# Nanobody variants against the anti-sigma F factor antagonist

The target is the bacterial anti-sigma F factor antagonist.

Target sequence: MKVKISYKGTILIASLEGELDHHSAQYVRQKIDSELMKSSNRDMILDFSKVSFMDSSGIGVVIGRYKNIQKLSGKLIIINLNNQVRRIFEMSGLLKIIPVYDNLEDAIKNVKGNKNAAYK

Starting nanobody, numbered sequentially: QVQLQESGGGLVQPGGSLRLSCAASGFPIDDFLMNWVRQAPGEGREWVSSISGVPDSTYYADSVKGRFTIARDNVKNTLYLLMDSLKSDDTAVYYCARGLGLEPGAMEYYQSWGQGTQVTVSS

Predicted structure:
């Protein structure tokens, strides 16, 4: 599992590559949280384009980052889910509270177009 | 490795109280829907209670509302079930379980399970 961090304005972008499971979940949590703590970023985009496999441990990673971003009054968005990973997100109920897009450009527009990152 | 271990069961008289504990390791419990499920002898599993961090909420089956309280301690990474006003119908093995998502009572999506702790309510 690899985690690439990039920034766009107030947005921290975490690009995930590999398998997101109980073996990798702690590393992903630690890497993302460390980078968020170093910065003034309030918003987050999680990019799943290179995630080949995910189990329920990945849901915990997403929920934990969602809670962290909510504390900052920011917005968390997910992009580029494949069909397998999307089904896990659907079963979890996370799609009711976290926006999903199929590209980075639309996700960035959603963060900026929504001036009030309010609770749902 | 994800592990859950229940404790605190025992024999109690009707109207009595017990506190069950579920020690969790390998994951932070406040990142998941955490659940209590029970199974009486010869019966299927019955959802009892859930606690989530998103939303930060507790949920109860109608059969236990007002008598049972679910709680967690994120520092100790431990889930609790405080049971008051116990009845003979509460006799069961009690399991804690980690849920996949946000839907309380959706037991088909519960994955990691403990070994269970026996609760017996008899006069």
């Amino acid at each position: 599992m690899k985690v690439k961090i990039s920034y766009k304005g107030t947005i921290l972008i975490a690009s995930l590559e590999g398998e997101l499971d109980h073996h990798s979940a702690q590393y992903v949590r630690q890497k993302i949280d460390s980078e968020l703590m170093k910065s003034s970023n309030r918003d987050m985009i999680l990019d799943f384009s290179k995630v080949s496999f995910m189990d329920s441990s990945g849901i915990g990673v997403v929920i934990g980052r969602y809670k962290n971003i909510q504390k900052l009054s920011g917005k968390l968005i997910i992009i580029n889910l494949n069909n397998q990973v999307r089904r896990i997100f659907e079963m979890s109920g996370l799609l009711k509270i976290i926006p999903v897009y199929d590209n980075l450009e639309d996700a960035i527009k959603n963060v900026k177009g929504n001036k009030n990152a309010a609770y749902k | 490795q994800v592990q859950l271990q229940e404790s605190g069961g025992g024999l109690v008289q009707p109207g009595g109280s017990l506190r069950l504990s579920c020690a969790a390791s390998g994951f932070p419990i406040d990142d998941f829907l955490m659940n209590w499920v029970r199974q009486a002898p010869g019966e299927g599993r019955e959802w009892v209670s859930s606690i989530s961090g998103v939303p930060d909420s507790t949920y109860y089956a109608d059969s236990v509302k007002g008598r049972f309280t679910i709680a967690r301690d994120n520092v100790k990474n431990t889930l609790y079930l405080l049971m008051d006003s116990l009845k003979s119908d509460d006799t069961a093995v009690y399991y804690c379980a980690r849920g996949l998502g946000l839907e309380p009572g959706a037991m088909e999506y519960y994955q990691s399970w403990g070994q269970g702790t026996q609760v017996t309510v008899s006069s």

All structures and binding outcomes described here are computed predictions, not measurements.

## The CDR2 loop

The first variant has proline in place of Val54 in the binder's CDR2. The starting design has no reliable placement on the target, so the valine's contacts are unknown. The substitution is predicted to make the nanobody bind worse. This variant cannot be placed either, so no contact explains the decline. The starting design remains the parent, the best design so far and the basis for the next variant.

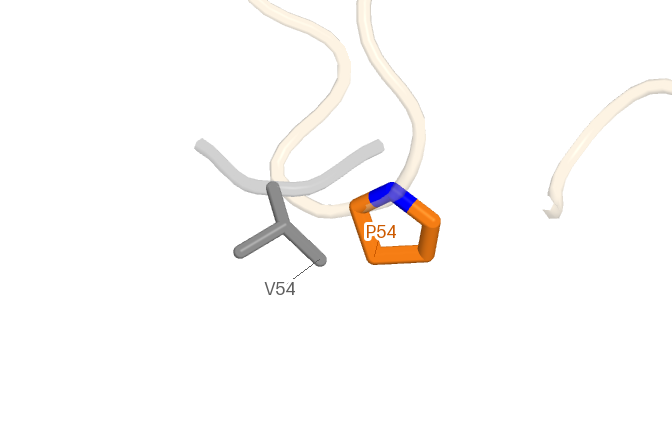
Proline in place of Val54, with the parent laid onto the variant's pose, the old side chain gray and the new one orange; target residues, blue in close-ups, are too distant to appear. Here and below, any dashes link polar atoms that lie close in one sampled model; some don't hold up in repeat predictions, and the text doesn't count them.

With glutamate in place of the same Val54, the interface is expected to become weaker. The binding geometry is still uncertain and offers no explanation. Valine is retained.

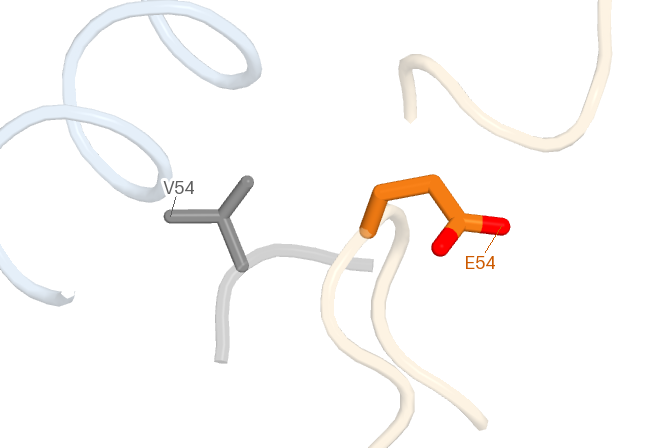
Glutamate in place of Val54, with the parent laid onto the variant's pose and no target residue near enough to draw.

## CDR1 positions 30 and 31

Glutamate in place of the binder's Asp31, whose contacts are likewise unknown, likely favors complex formation by a large margin. The nanobody now takes a well-defined position, with Glu31 forming salt bridges to target Arg29 and Arg65 and lying against target Gly60 and Gly64. The charge is unchanged, so the gain probably comes from reach: an extra methylene may let the carboxylate meet both arginines across the flat helix surface left by the glycines. This variant becomes the parent.

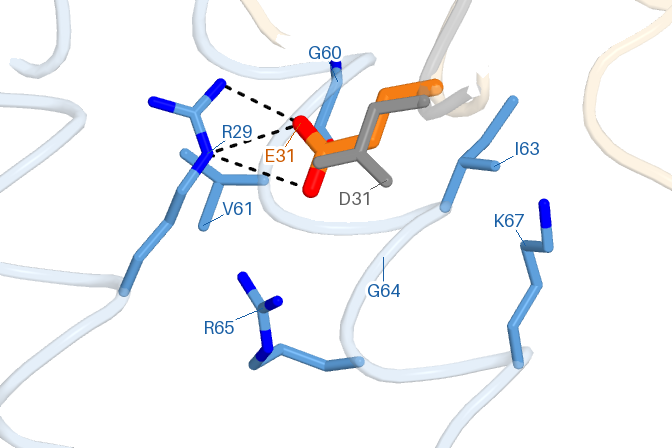
Glutamate in place of Asp31, with target Arg29, Gly60, Gly64 and Arg65.

The next variant combines glutamine in place of Asp30 with threonine in place of Glu31. In the parent, Asp30 makes a salt bridge and a backbone hydrogen bond with target Lys67, while Glu31 pairs with both target arginines. Computed affinity declines sharply relative to the parent, and the binder loses its defined position. Removing two negative charges opposite a basic patch is the likely cause, although their shares cannot be separated. Both acids are kept.

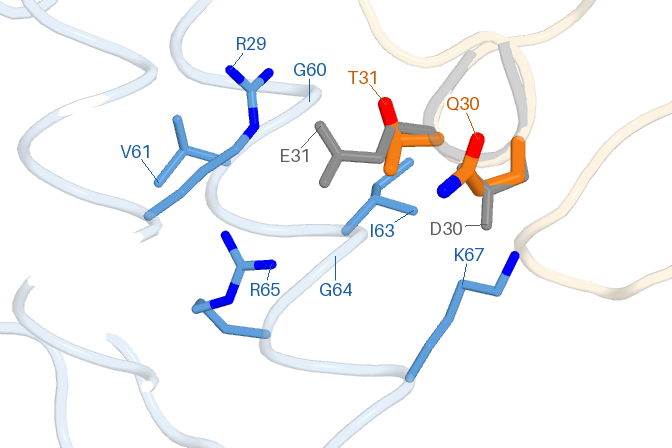
Glutamine in place of Asp30 and threonine in place of Glu31, laid onto the parent's pose near target Arg29, Arg65 and Lys67.

## CDR3 and the start of CDR1

In the binder's CDR3, isoleucine in place of Leu100 is paired with lysine in place of Glu103. Leu100 rests against target Ser56, Ile59, Met91 and Ser92, whereas Glu103 has no consistent partner. If both substitutions were made, predicted binding would be about the same. Ile100 keeps the leucine's contacts except Met91, and Lys103 also finds no lasting partner. A conservative swap and a change outside the contact surface may each matter little, or their effects may cancel. Neither is carried forward from this variant.

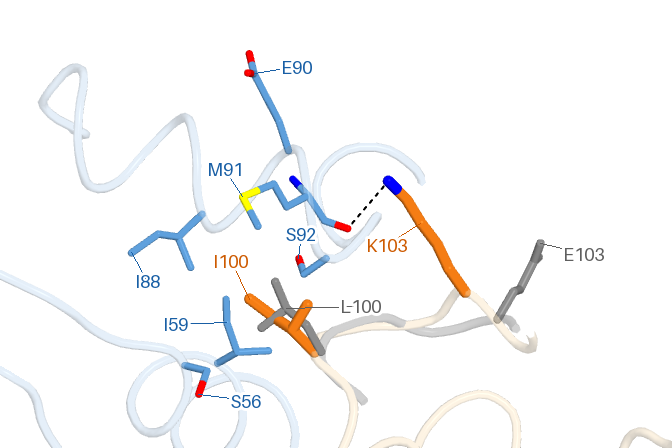
Isoleucine in place of Leu100 and lysine in place of Glu103, with target Ser56, Ile59, Met91 and Ser92.

Another variant puts leucine in place of the binder's Tyr109, which lies against target Met91. In short, better binding is predicted. Leu109 only grazes Met91 in this model, so added contact does not explain the gain; a smaller nonpolar side chain may simply be easier to accommodate. Leu109 joins the parent.

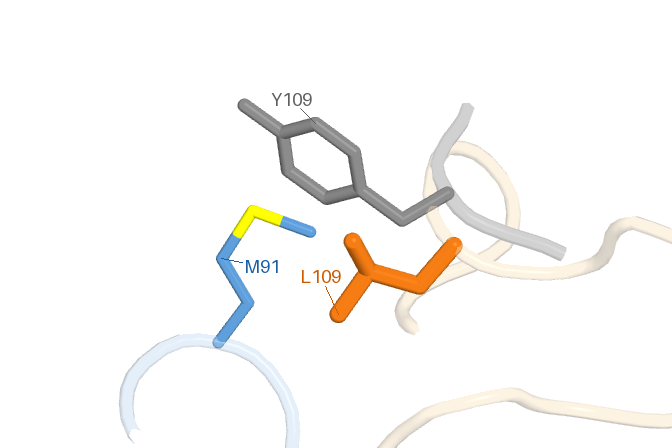
Leucine in place of Tyr109, beside target Met91.

In CDR1, aspartate is tested in place of Pro28, which rests on target Arg29. The substitution is predicted to make the nanobody bind far worse. Despite its complementary charge, Asp28 hardly contacts the arginine and forms no salt bridge. The proline may supply both a packing surface and backbone rigidity that positions the nearby acids, and it stays.

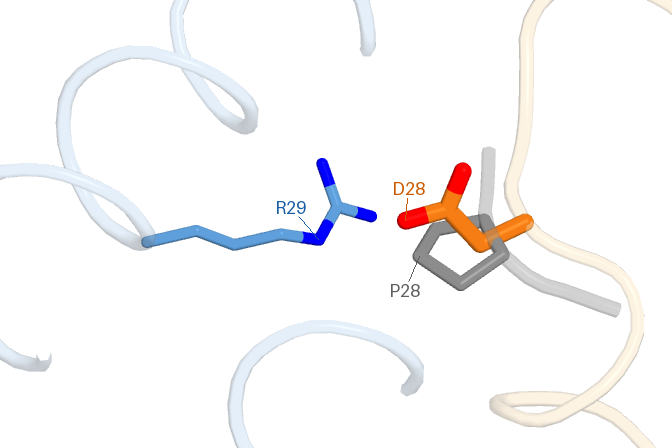
Aspartate in place of Pro28, beside target Arg29.

The binder's Leu102, in CDR3, contacts target Leu94 and shares a backbone-to-backbone hydrogen bond with target Ser92. With aspartate in place of Leu102, the modelled interface becomes much weaker, and the binder can no longer be placed reliably. A carboxylate is probably costly to bury against this nonpolar patch and may also unsettle the backbone pairing. Leucine is retained.

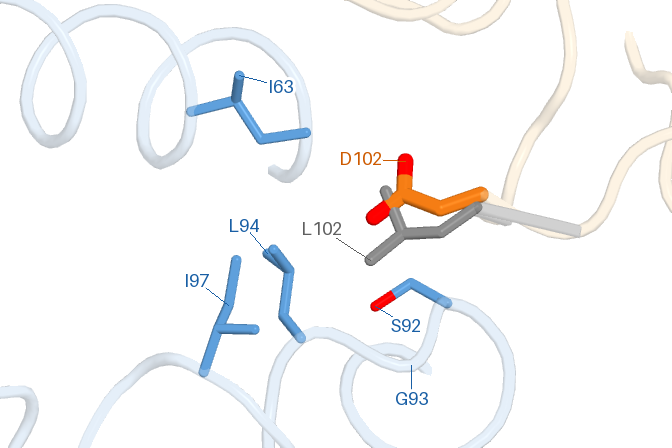
Aspartate in place of Leu102, laid onto the parent's pose near target Ser92, Gly93, Leu94 and Ile97.

The following variant carries aspartate in place of both Phe27 in CDR1 and Gln111 in CDR3. Phe27 only brushes target Arg29, and Gln111 hydrogen-bonds to target Ser56. Together, the substitutions are predicted to favor complex formation. Asp27 forms a salt bridge with Arg29 and sits against target Ser57, making a hydrogen bond to it. Asp111 preserves the bond to Ser56, while binder Leu100 loses contact with target Ile59, Met91 and Ser92. The new polar contacts offer a plausible explanation, but neither substitution is tested alone. Both enter the parent.

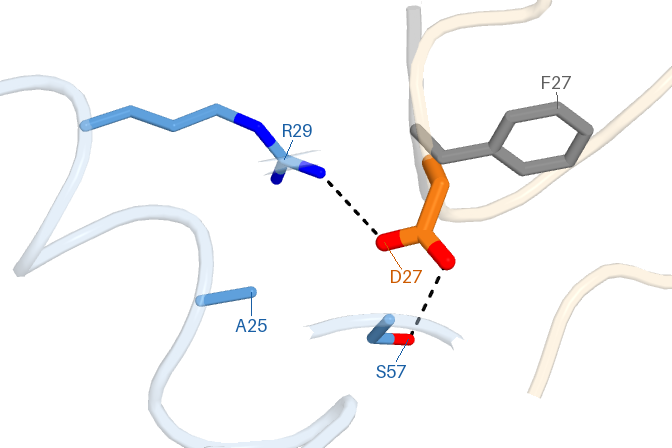
Aspartate in place of Phe27, with target Ala25, Arg29 and Ser57.

## CDR1 and CDR3 along the target's helices

Leucine is next tried in place of the binder's Glu31, which bridges target Arg29 and Arg65 and lies against Arg29, Gly60 and Gly64. Computed affinity falls far below the parent's, and no dependable binding geometry emerges. Leucine offers similar bulk without charge, suggesting that filling the space is insufficient. Glu31 stays.

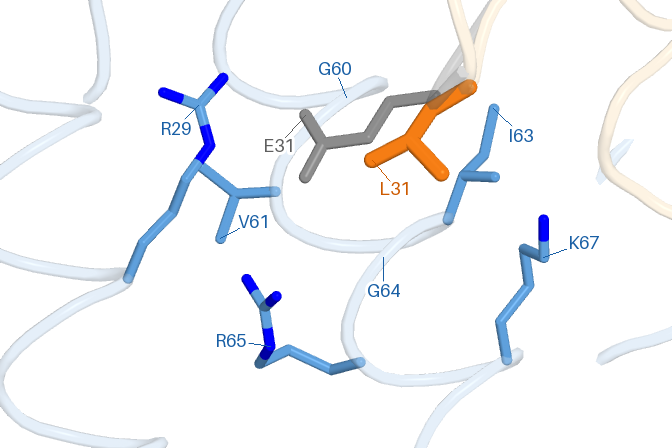
Leucine in place of Glu31, with target Arg29, Gly60, Gly64 and Arg65.

If arginine were put in place of the same salt-bridging Glu31, binding would be expected to suffer severely. The binder again lacks a settled position, probably because a positive side chain both forfeits the salt bridges and repels the target's arginines. The parent is unchanged.

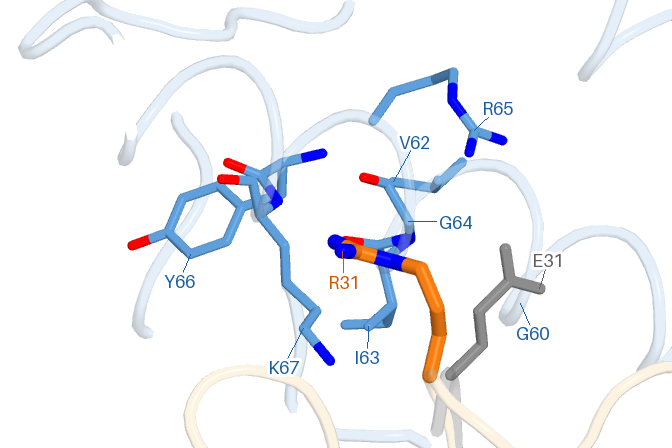
Arginine in place of Glu31, laid onto the parent's pose near target Gly60, Gly64, Arg65 and Lys67.

Isoleucine in place of the binder's Leu100 is now tested alone, in a parent where the leucine rests only on target Ser56. Put briefly, the prediction is better binding. Ile100 instead meets target Ile59, a nonpolar partner that may suit it better. The earlier neutral result involved Lys103 and a parent whose leucine already reached Ile59, and either difference could account for the contrast. Ile100 is carried forward.

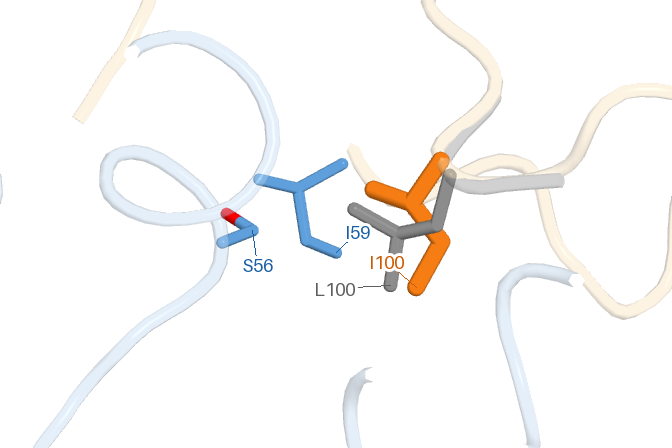
Isoleucine in place of Leu100, with target Ser56 and Ile59.

Leucine in place of Glu31 is repeated in this updated parent, where the glutamate still engages both target arginines and both glycines. It is predicted to make the nanobody bind much worse. Leu31 contacts only target Gly64, binder Asp27 loses its hold on target Ser57, and binder Pro28 separates from target Arg29. These wider losses suggest that Glu31 anchors the surrounding loop, and it is retained.

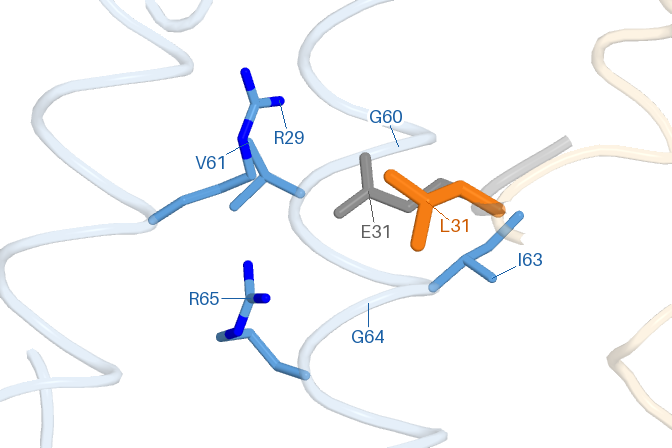
Leucine in place of Glu31 in the Ile100 background, with target Arg29, Gly60, Gly64 and Arg65.

The binder's Gly101 makes only glancing contact with target Ser92. With glutamine in place of Gly101, the interface is expected to be neither appreciably stronger nor weaker. Gln101 merely skims target Met91 and Ser92. Elsewhere, binder Gly53 gains a backbone hydrogen bond to target Lys67, and binder Ile100 trades target Ile59 for Ser56 and Ser92. These shifts may offset one another. The parent keeps glycine.

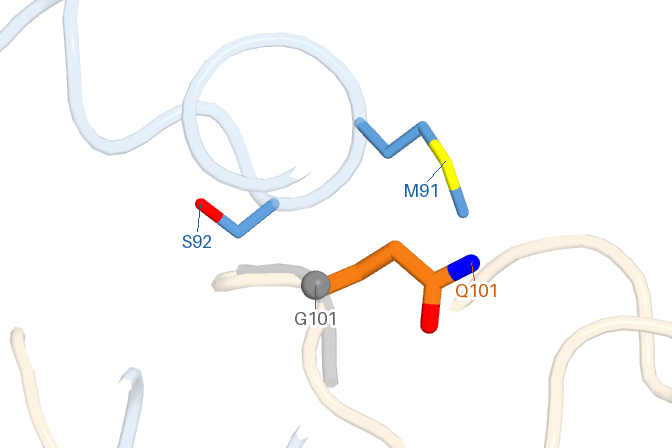
Glutamine in place of Gly101, with target Met91 and Ser92.

Tyrosine in place of Asp27 is combined with alanine in place of Glu31. In the parent, Asp27 engages target Arg29 and Ser57, and Glu31 spans target Arg29 and Arg65. The pair is predicted to strongly disfavor complex formation. Tyr27 makes no persistent contact, and Ala31 touches only target Gly60. Losing the salt bridges at both positions probably explains the decline, though the individual effects are unresolved. Neither substitution is kept.

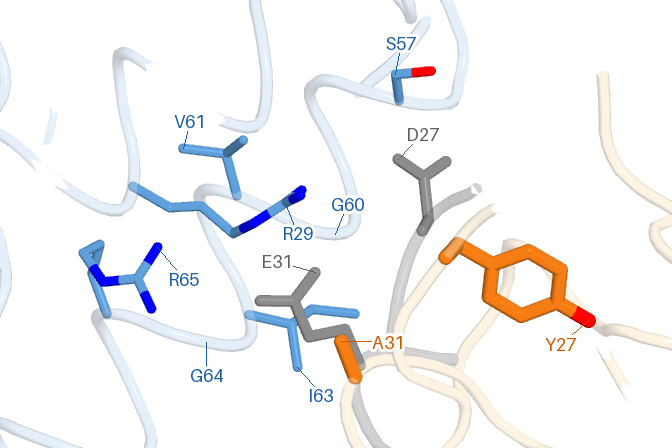
Tyrosine in place of Asp27 and alanine in place of Glu31, with target Arg29, Ser57, Gly60 and Arg65.

## The complete interface

The best design overall differs from the start by carrying Asp27, Glu31, Ile100, Leu109 and Asp111. Its interface is modelled with confidence, and its predicted binding is far better than that of the starting design.

Final sequence: QVQLQESGGGLVQPGGSLRLSCAASGDPIDEFLMNWVRQAPGEGREWVSSISGVPDSTYYADSVKGRFTIARDNVKNTLYLLMDSLKSDDTAVYYCARGIGLEPGAMELYDSWGQGTQVTVSS

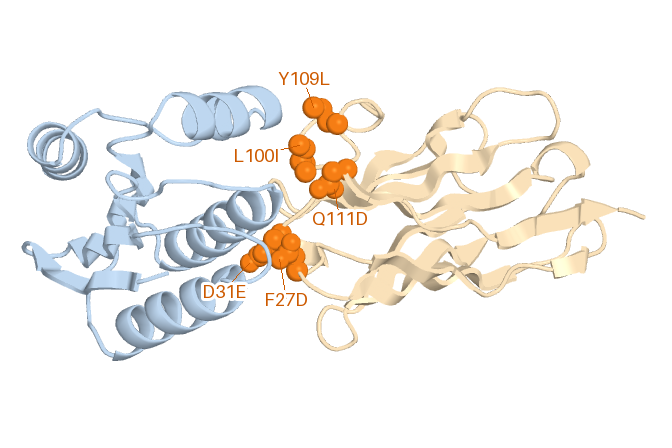
The final complex, with the target pale blue, the binder pale orange and side chains that differ from the start shown as orange spheres.

The predictions favor an acidic CDR1 facing target Arg29, Arg65 and Lys67. The clearest preference is glutamate at binder position 31, where both charge and reach appear necessary. Asp27 and Asp30 add salt bridges, although they are tested only in paired substitutions. Position 28 favors proline over aspartate, so extra negative charge does not help everywhere. In CDR2, Val54 lies against target Ile63, Tyr66 and Lys67. Framework Arg72 sits near the like-charged target Lys67, a possible but untested liability.

In CDR3, the models favor aliphatic side chains: Ile100 against target Ile59, Leu109 against target Met91, and Leu102 against target Gly93 and Ile97, with its backbone bonded to target Ser92. Binder Arg98 and Asp111 supply hydrogen bonds to target Ser56.

The predictions argue against a shorter, neutral or positive side chain at binder position 31, aspartate at 28 or 102, and, at least in the starting background, proline or glutamate at 54.